The binder covered a surface of methylated-DNA--[protein]-cysteine S-methyltransferase, from Gammaproteobacteria, made up of two short strands and the turn between them, a neighbouring loop, and parts of nearby helices. The binder itself was a 74-residue helical minibinder. All structures were modelled, and whether an edit strengthened, weakened or preserved binding was computed rather than measured.

Target sequence: MKATPLPDAIEYAAVHASPVGWLGIRLDGHDRLRGLELLEQPPRRQPVASAAAPVLAALEAYFAAPASALNLPELAPLTTAFQQRLRQALLAIPAGTVLTYAELAARLGSAPRAVGQACRRNPIPVLVPCHRVVARTGIGGYAGATSGPRLAMKQWLLAHEGYPGA

Starting design: DDEYFDELENLLEAFMEARKGITDPELFKKYRKLYLRFARLSNRVMAKGEFTEEDKKELKELQEELKEIAKEAQ

A model of the two together, with the target as the first chain:
């Protein structure tokens, strides 16, 4: 019939306009960063919660100059020990460098397919750098299924970081 | 203000498209500085739910400057 104005009650703490798209910031009940969600369209009004300031600052710093140490906000814990170990291994990969899925899997005592699935489920892209894990034959990554925007995002982030294979 | 929010969304898409043509490191530095201004404008207007006259001016300036960067990338 007619378009309905939809002020979705989407509970983002803030929405950041980034070169890879609109990033919705989700915090947990303790104001720790739980997720960054790539949005197709932002809500028209999105108040900025004061608790989102460290996340906004980290994103601004990353997109301004990706080299060097990033002051990460506090991250919400993950539910399994494997997920936590993967996150720490991802955070250890320096900007401008990459690991293959096989190399990361070897560090974790795991298999490349399991690592790949876990990377695809990373709730905090950009700041937890799953984009720094690549296929042996190129940046590949999300090319398998449905991740056109996620592949473009990966390509952008690697180029931004100065990785020569991007 | 719906028209200005539509222009904000279009400008983000223009930033994403312009990035594809930038290979020069010095031009990329200009692009990144311009993007930061855009991100701060976006955060500000989304928090308020409206554009002030200064916000409208900044939006136009960002549009023009991004076009110049895109031309320089050619």
């Amino acid at each position: 019939m007619k378009a309905t104005p939809l002020p979705d009650a989407i509970e983002y703490a803030a929405v950041h306009a980034s070169p890879v798209g609109w990033l919705g910031i989700r915090l947990d009940g303790h104001d720790r960063l739980r997720g960054l969600e790539l949005l197709e369209q932002p809500p028209r009004r999105q108040p900025v919660a004061s608790a989102a300031a460290p996340v906004l600052a980290a994103l601004e710093a990353y997109f301004a100059a990706p080299a060097s140490a990033l002051n990460l906000p506090e991250l919400a814990p993950l539910t399994t020990a494997f997920q936590q170990r993967l996150r720490q291994a991802l955070l250890a990969i320096p900007a401008g460098t990459v690991l293959t899925y096989a190399e990361l899997a070897a560090r974790l005592g795991s298999a490349p397919r399991a690592v790949g699935q876990a990377c695809r489920r990373n709730p905090i892209p950009v700041l937890v750098p799953c984009h720094r894990v690549v296929a042996r034959t190129g940046i590949g990554g999300y090319a398998g299924a449905t991740s056109g925007p996620r592949l473009a995002m990966k390509q952008w982030l690697l180029a931004h970081e100065g990785y020569p294979g991007a | 203000d719906d028209e200005y929010f539509d222009e904000l969304e279009n400008l983000l898409e223009a930033f994403m498209e312009a990035r594809k043509g930038i290979t020069d490191p010095e031009l990329f530095k200009k692009y990144r500085k311009l993007y930061l201004r855009f991100a701060r404008l976006s955060n500000r207007v989304m928090a308020k739910g409206e554009f002030t006259e200064e916000d409208k001016k900044e939006l136009k300036e960002l549009q023009e400057e991004l076009k110049e960067i895109a031309k320089e990338a050619q």

In the starting binder's first helix, D2 and D6 formed salt bridges with target R44, and F5 rested against it. Further along, binder L8 and L12 met target W22, and binder R19 lay on target W156. The second helix ran back across the site, placing F28 at target H160, Y35 by the turn and M46 between the strands and the loop.

The first candidate, A47->M, was predicted to be a worse binder than the start. Alanine in the binder's second helix had only grazed the target loop from R45 to V48, and with methionine the binder could not be placed reliably. There may have been too little room for a long side chain. The starting design remained the running best.

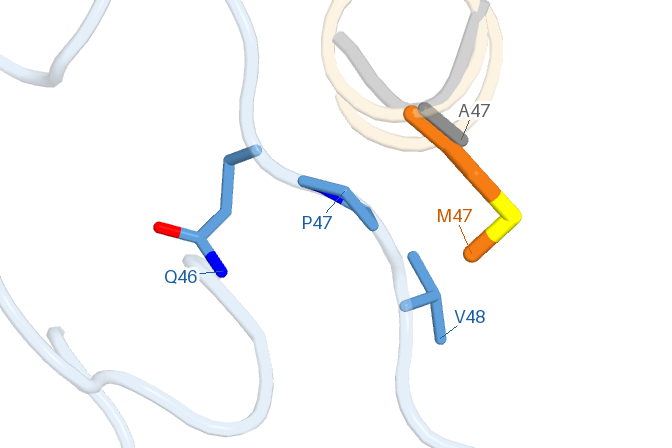
A47->M laid onto the earlier design's pose, with the old side chain gray, the new one orange, and target Q46, P47 and V48 blue. These views use one predicted model apiece and draw its polar contacts as dashes; only those that persist from model to model count as bonds in the text.

Within the binder, Y35->H increased predicted affinity. Tyrosine had hydrogen-bonded to target H16 and touched target S18, P19 and F63. Histidine stayed against S18 and P19 and bonded to the S18 backbone, suggesting that a compact polar ring suited the strand's edge. Elsewhere, binder A47 gained target V48, while binder S42 and M46 eased off target W22 and P42, respectively. The edit was carried forward.

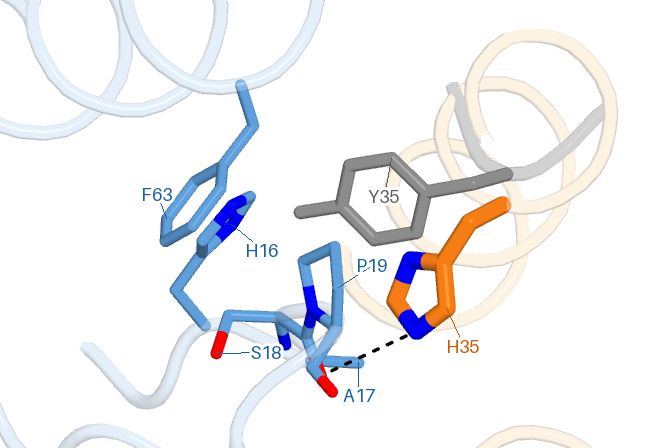
Y35->H beside target H16, A17, S18, P19 and F63.

M16->F, in the first helix, gave a binder expected to outperform the running best. Methionine had only skimmed the target turn. Phenylalanine lay against target P19, V20, A152 and W156, with a backbone hydrogen bond to W156, and binder R19 gained a hydrogen bond to target H160. The rigid ring probably filled a hydrophobic space between turn and helix. This edit joined H35 in the running best.

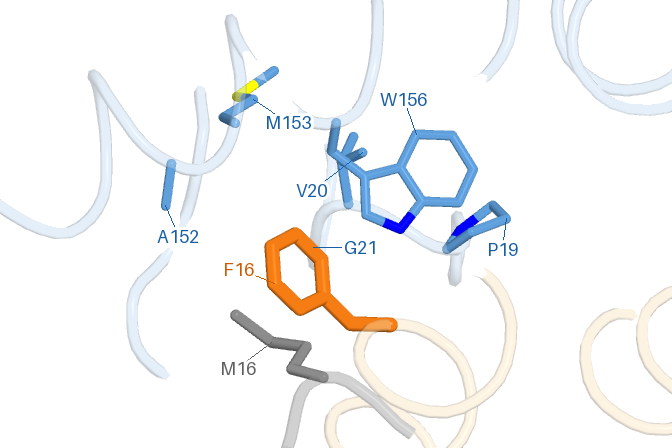
M16->F among target P19, V20, G21, A152, M153 and W156.

When R19->F was evaluated, the prediction was strongly unfavorable. Arginine had leaned on target W156 while bonding to target H160. Phenylalanine touched target Q155, W156 and A159 but could not supply that bond, and binder F16 lost its hold on W156. The new ring may have competed with its neighbour for the same tryptophan. The binder kept R19.

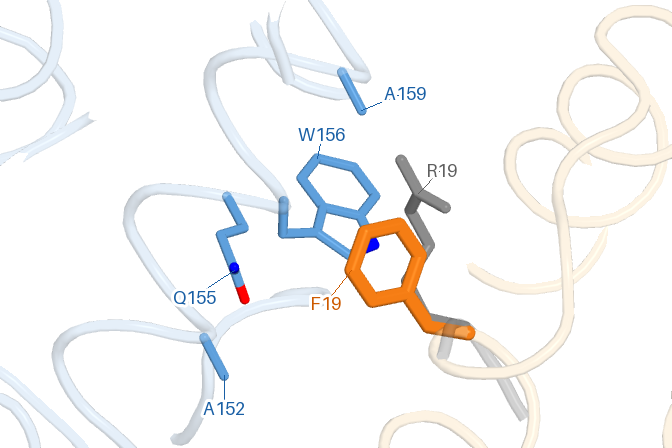
R19->F, with the old binder laid onto the new pose, near target A152, Q155, W156 and A159.

L12->F was modelled as a much worse binder. Leucine in the first helix had fitted against target A17, G21 and W22. Phenylalanine gave up A17, binder L8 and E9 both came away from W22, and the salt bridge from binder D2 to target R44 disappeared. A larger, flatter side chain plausibly propped the helix off the strands, and the edit was dropped.

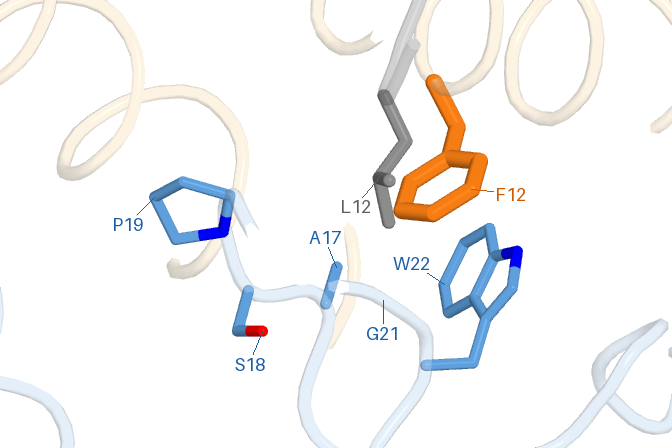
L12->F facing target A17, S18, P19, G21 and W22.

The F16->S edit sharply decreased computed affinity. Where the ring had spanned the target's turn and helix, serine held no lasting contact, presumably being too short and polar for that space. The effect reached along the first helix, as binder D2 and F5 lost target R44. Phenylalanine stayed.

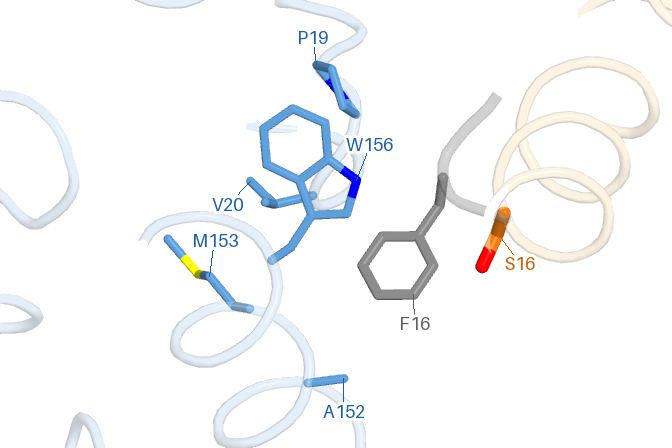
F16->S with target P19, V20, A152, M153 and W156.

With S42->F, the binder was expected to be far poorer than the running best. Serine in the second helix had made only slight contact with target A17 and W22, and the variant had no dependable binding arrangement. Those hydrophobic neighbours could in principle welcome a ring, so lack of space was a plausible cause. Serine was retained.

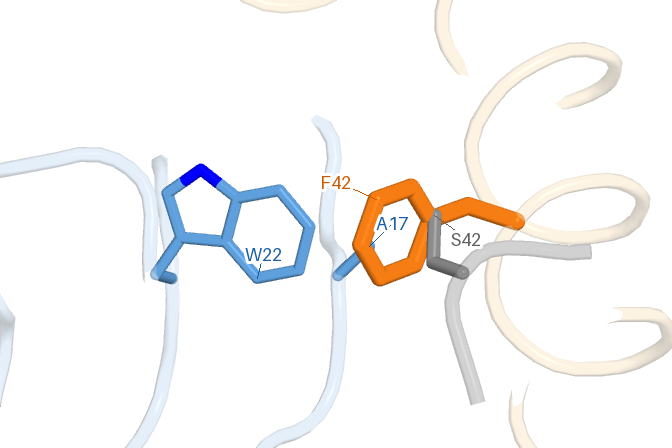
S42->F next to target A17 and W22.

For A47->L, the computed call was strongly unfavorable. Alanine had sat at the fringe of target R45, Q46 and P47, whereas leucine left the binder's placement uncertain. Like the methionine result, this suggested that the loop tolerated little added hydrophobic bulk here. The running best was unchanged.

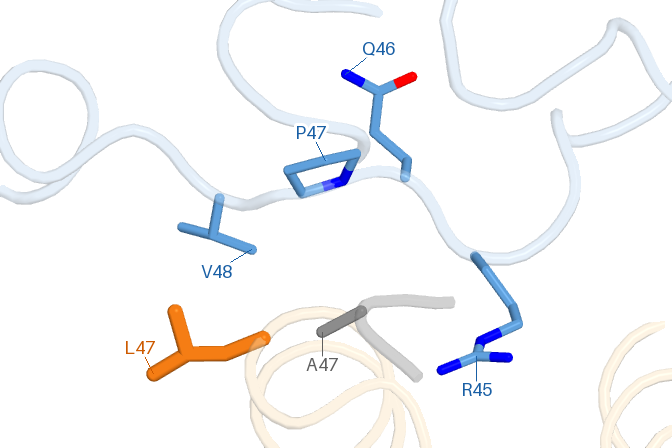
A47->L alongside target R45, Q46, P47 and V48.

F16->Q came out as a worse binder in the prediction. Glutamine merely brushed target P19, V20 and G21 and lacked the ring's contacts with target A152 and W156. The bond from binder R19 to target H160 also went. A flexible amide seemed a poor substitute for a broad nonpolar face, and it was not kept.

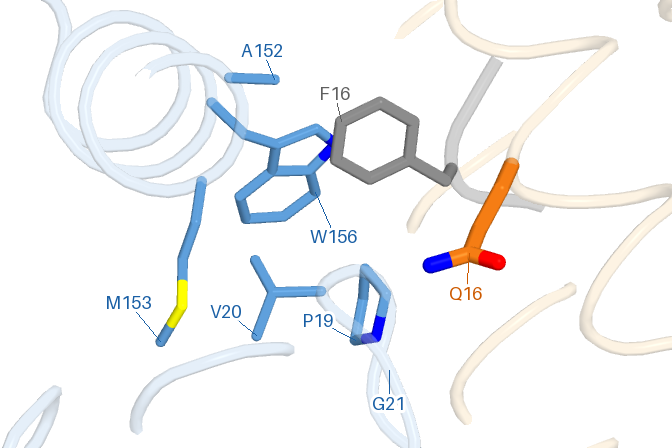
F16->Q near target P19, V20, G21, A152, M153 and W156.

Within the binder, R19->N greatly reduced predicted affinity. Arginine had reached both target W156 and H160, but asparagine yielded no trustworthy complex to compare. Although asparagine can form hydrogen bonds, it was probably too short to lie along the tryptophan and still reach the histidine. Arginine remained.

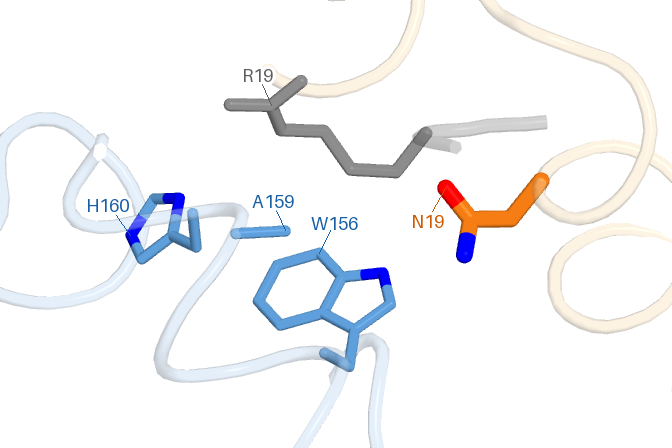
R19->N opposite target W156, A159 and H160.

F5->W gave a binder expected to be far better than the running best. Near the start of the first helix, phenylalanine had rested on target R44 alone. Tryptophan kept that contact and extended to target P42, although binder E9 lost target W22. The wider indole ring likely covered the proline and the arginine together. W5 was carried forward with F16 and H35.

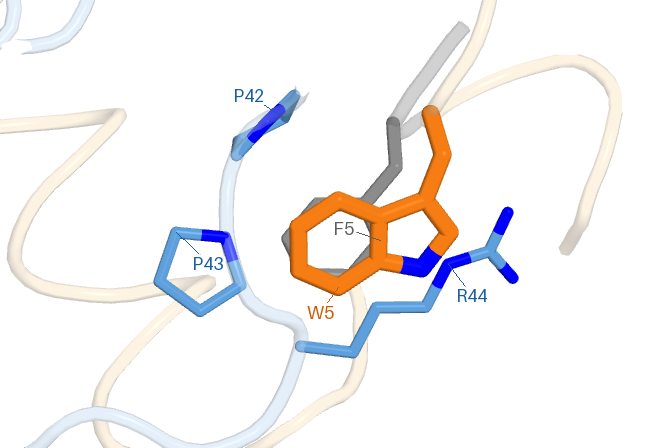
F5->W against target P42, P43 and R44.

E9->Y was evaluated next, and its predicted effect was strongly unfavorable. Glutamate, a helical turn from binder W5, had lain against target Q41 and P42. Tyrosine kept both and added target W22, yet binder W5 lost target P42 and binder M46 shifted from target P43 toward Q46. The extra ring may have crowded out more valuable packing, and the edit was set aside.

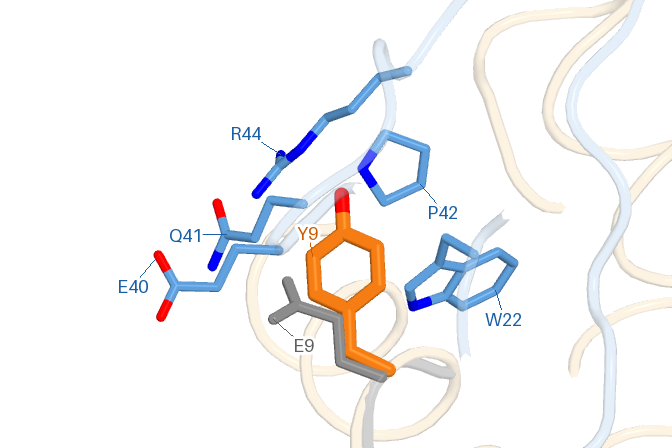
E9->Y among target W22, E40, Q41, P42 and R44.

A47->R was predicted to make a much worse binder. Alanine had lightly touched target Q46 and P47, while arginine reached target V48. New hydrogen bonds appeared from binder R32 and H35, but binder L12 lost target A17, and binder F16 lost target P19 and its backbone bond to target W156. Fitting the long side chain apparently shifted the interface. Alanine was kept.

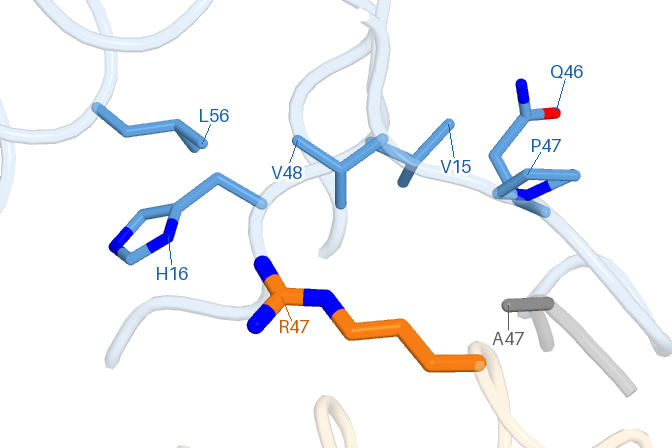
A47->R with target V15, H16, Q46, P47, V48 and L56.

Repeated in the binder that now carried W5, F16->Q greatly lowered modelled affinity. Of the ring's partners, glutamine retained only target P19. Binder W5, K20 and F28 also lost target P42, W156 and H160, respectively. Better packing at the loop seemed unable to replace the ring between turn and helix, so F16 stayed.

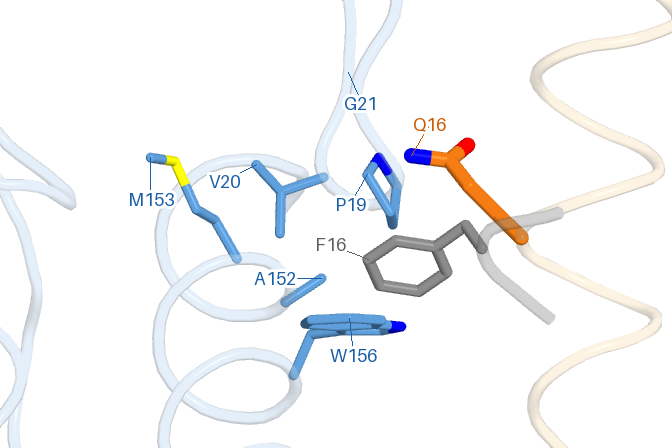
F16->Q in the W5 design, with target P19, V20, G21, A152, M153 and W156.

With R19->P, the binder was expected to be poorer than the running best. Proline still touched target W156 but could not bond to target H160, and binder K20 and F28 lost nearby contacts. It may also have distorted the first helix. The contacts did not explain why the penalty was milder than for phenylalanine or asparagine. The edit was discarded.

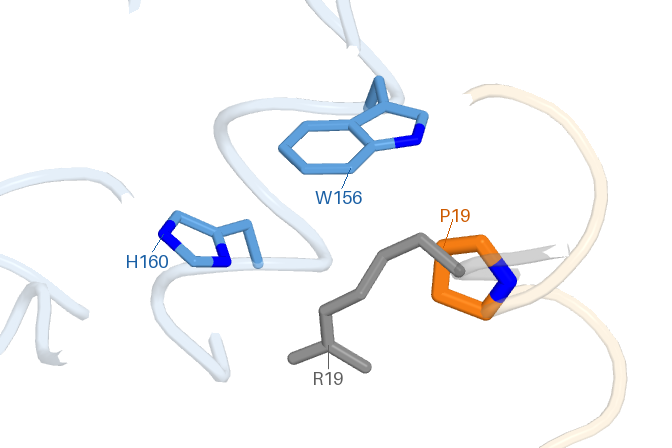
R19->P beside target W156 and H160.

For M46->V, the computed verdict was unfavorable. Methionine had stretched from the second helix to target V15, W22, P42 and P43. Valine preserved the backbone hydrogen bond with target Q46 and added one with target R45, but its packing was confined to Q46. The extra bonding apparently did not repay the lost hydrophobic reach, and methionine was retained.

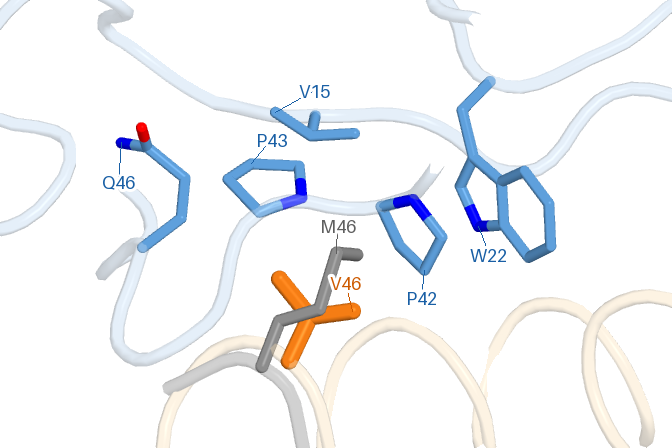
M46->V near target V15, W22, P42, P43 and Q46.

W5->E was modelled as a far worse binder. Tryptophan had covered target P42 and R44, and with glutamate no reliable placement emerged. Although an acid could in principle pair with the arginine, the position seemed to need an aromatic surface more than a complementary charge. The binder kept W5.

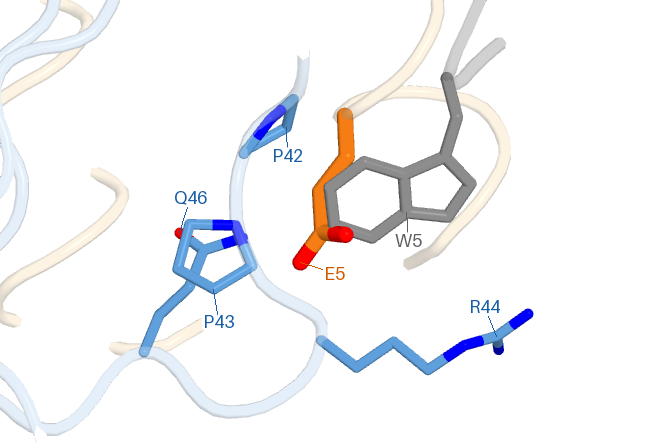
W5->E facing target P42, P43 and R44.

Within the binder, H35->N sharply decreased predicted affinity. In the running best, histidine lay on target S18 and P19, with its hydrogen bond now going to the backbone of target A17. Asparagine touched only P19 and made no such bond. Taken with the tyrosine result, this suggested that histidine's intermediate size and ring geometry mattered. The edit was not adopted.

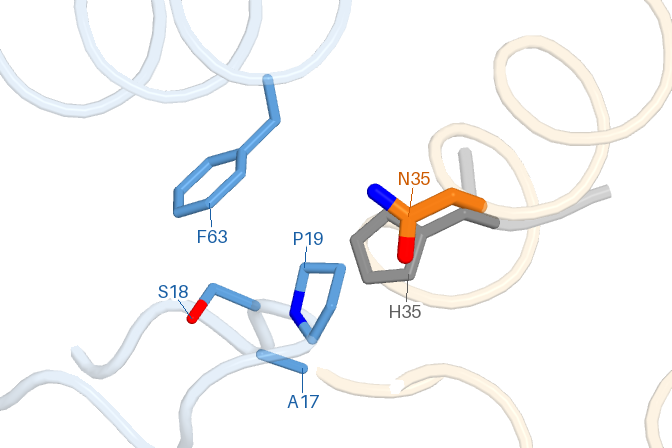
H35->N beside target A17, S18, P19 and F63.

The best design overall combined Y35->H, M16->F and F5->W, and was predicted to bind far better than the start, with a confidently modelled interface.

Final design: DDEYWDELENLLEAFFEARKGITDPELFKKYRKLHLRFARLSNRVMAKGEFTEEDKKELKELQEELKEIAKEAQ

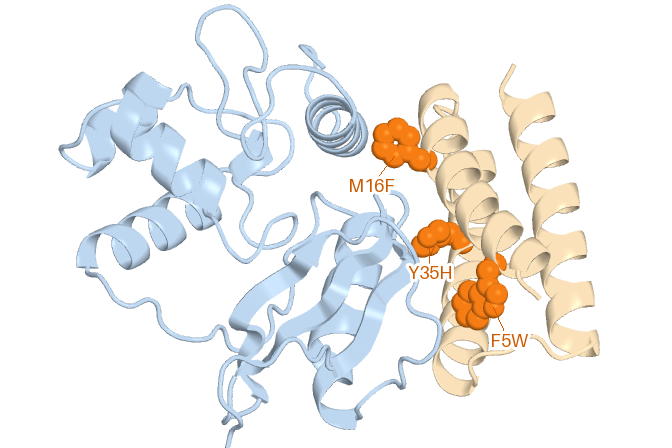
The whole final complex, with the target pale blue, the binder pale orange, and side chains that differ from the start as orange spheres.

The predictions favored aromatic anchors at two places on the binder's first helix: tryptophan at position 5 over target P42 and R44, and phenylalanine at 16 between the target's turn and W156. They also favored leucine at 12 against the strands and arginine at 19, which could lie on target W156 while bonding to target H160. On the second helix, they preferred histidine at 35 to bond with the strand backbone, and a long, flexible methionine at 46 to link strands and loop.

The edits to avoid, by the same predictions, were small or polar replacements for the aromatic anchors, shorter side chains at binder positions 19, 35 and 46, and rings at 9, 12 or 19, where new contacts or added bulk came at the expense of neighbouring ones. Binder S42 and A47 made little contact but were best left small, since every larger side chain tried there was expected to weaken binding.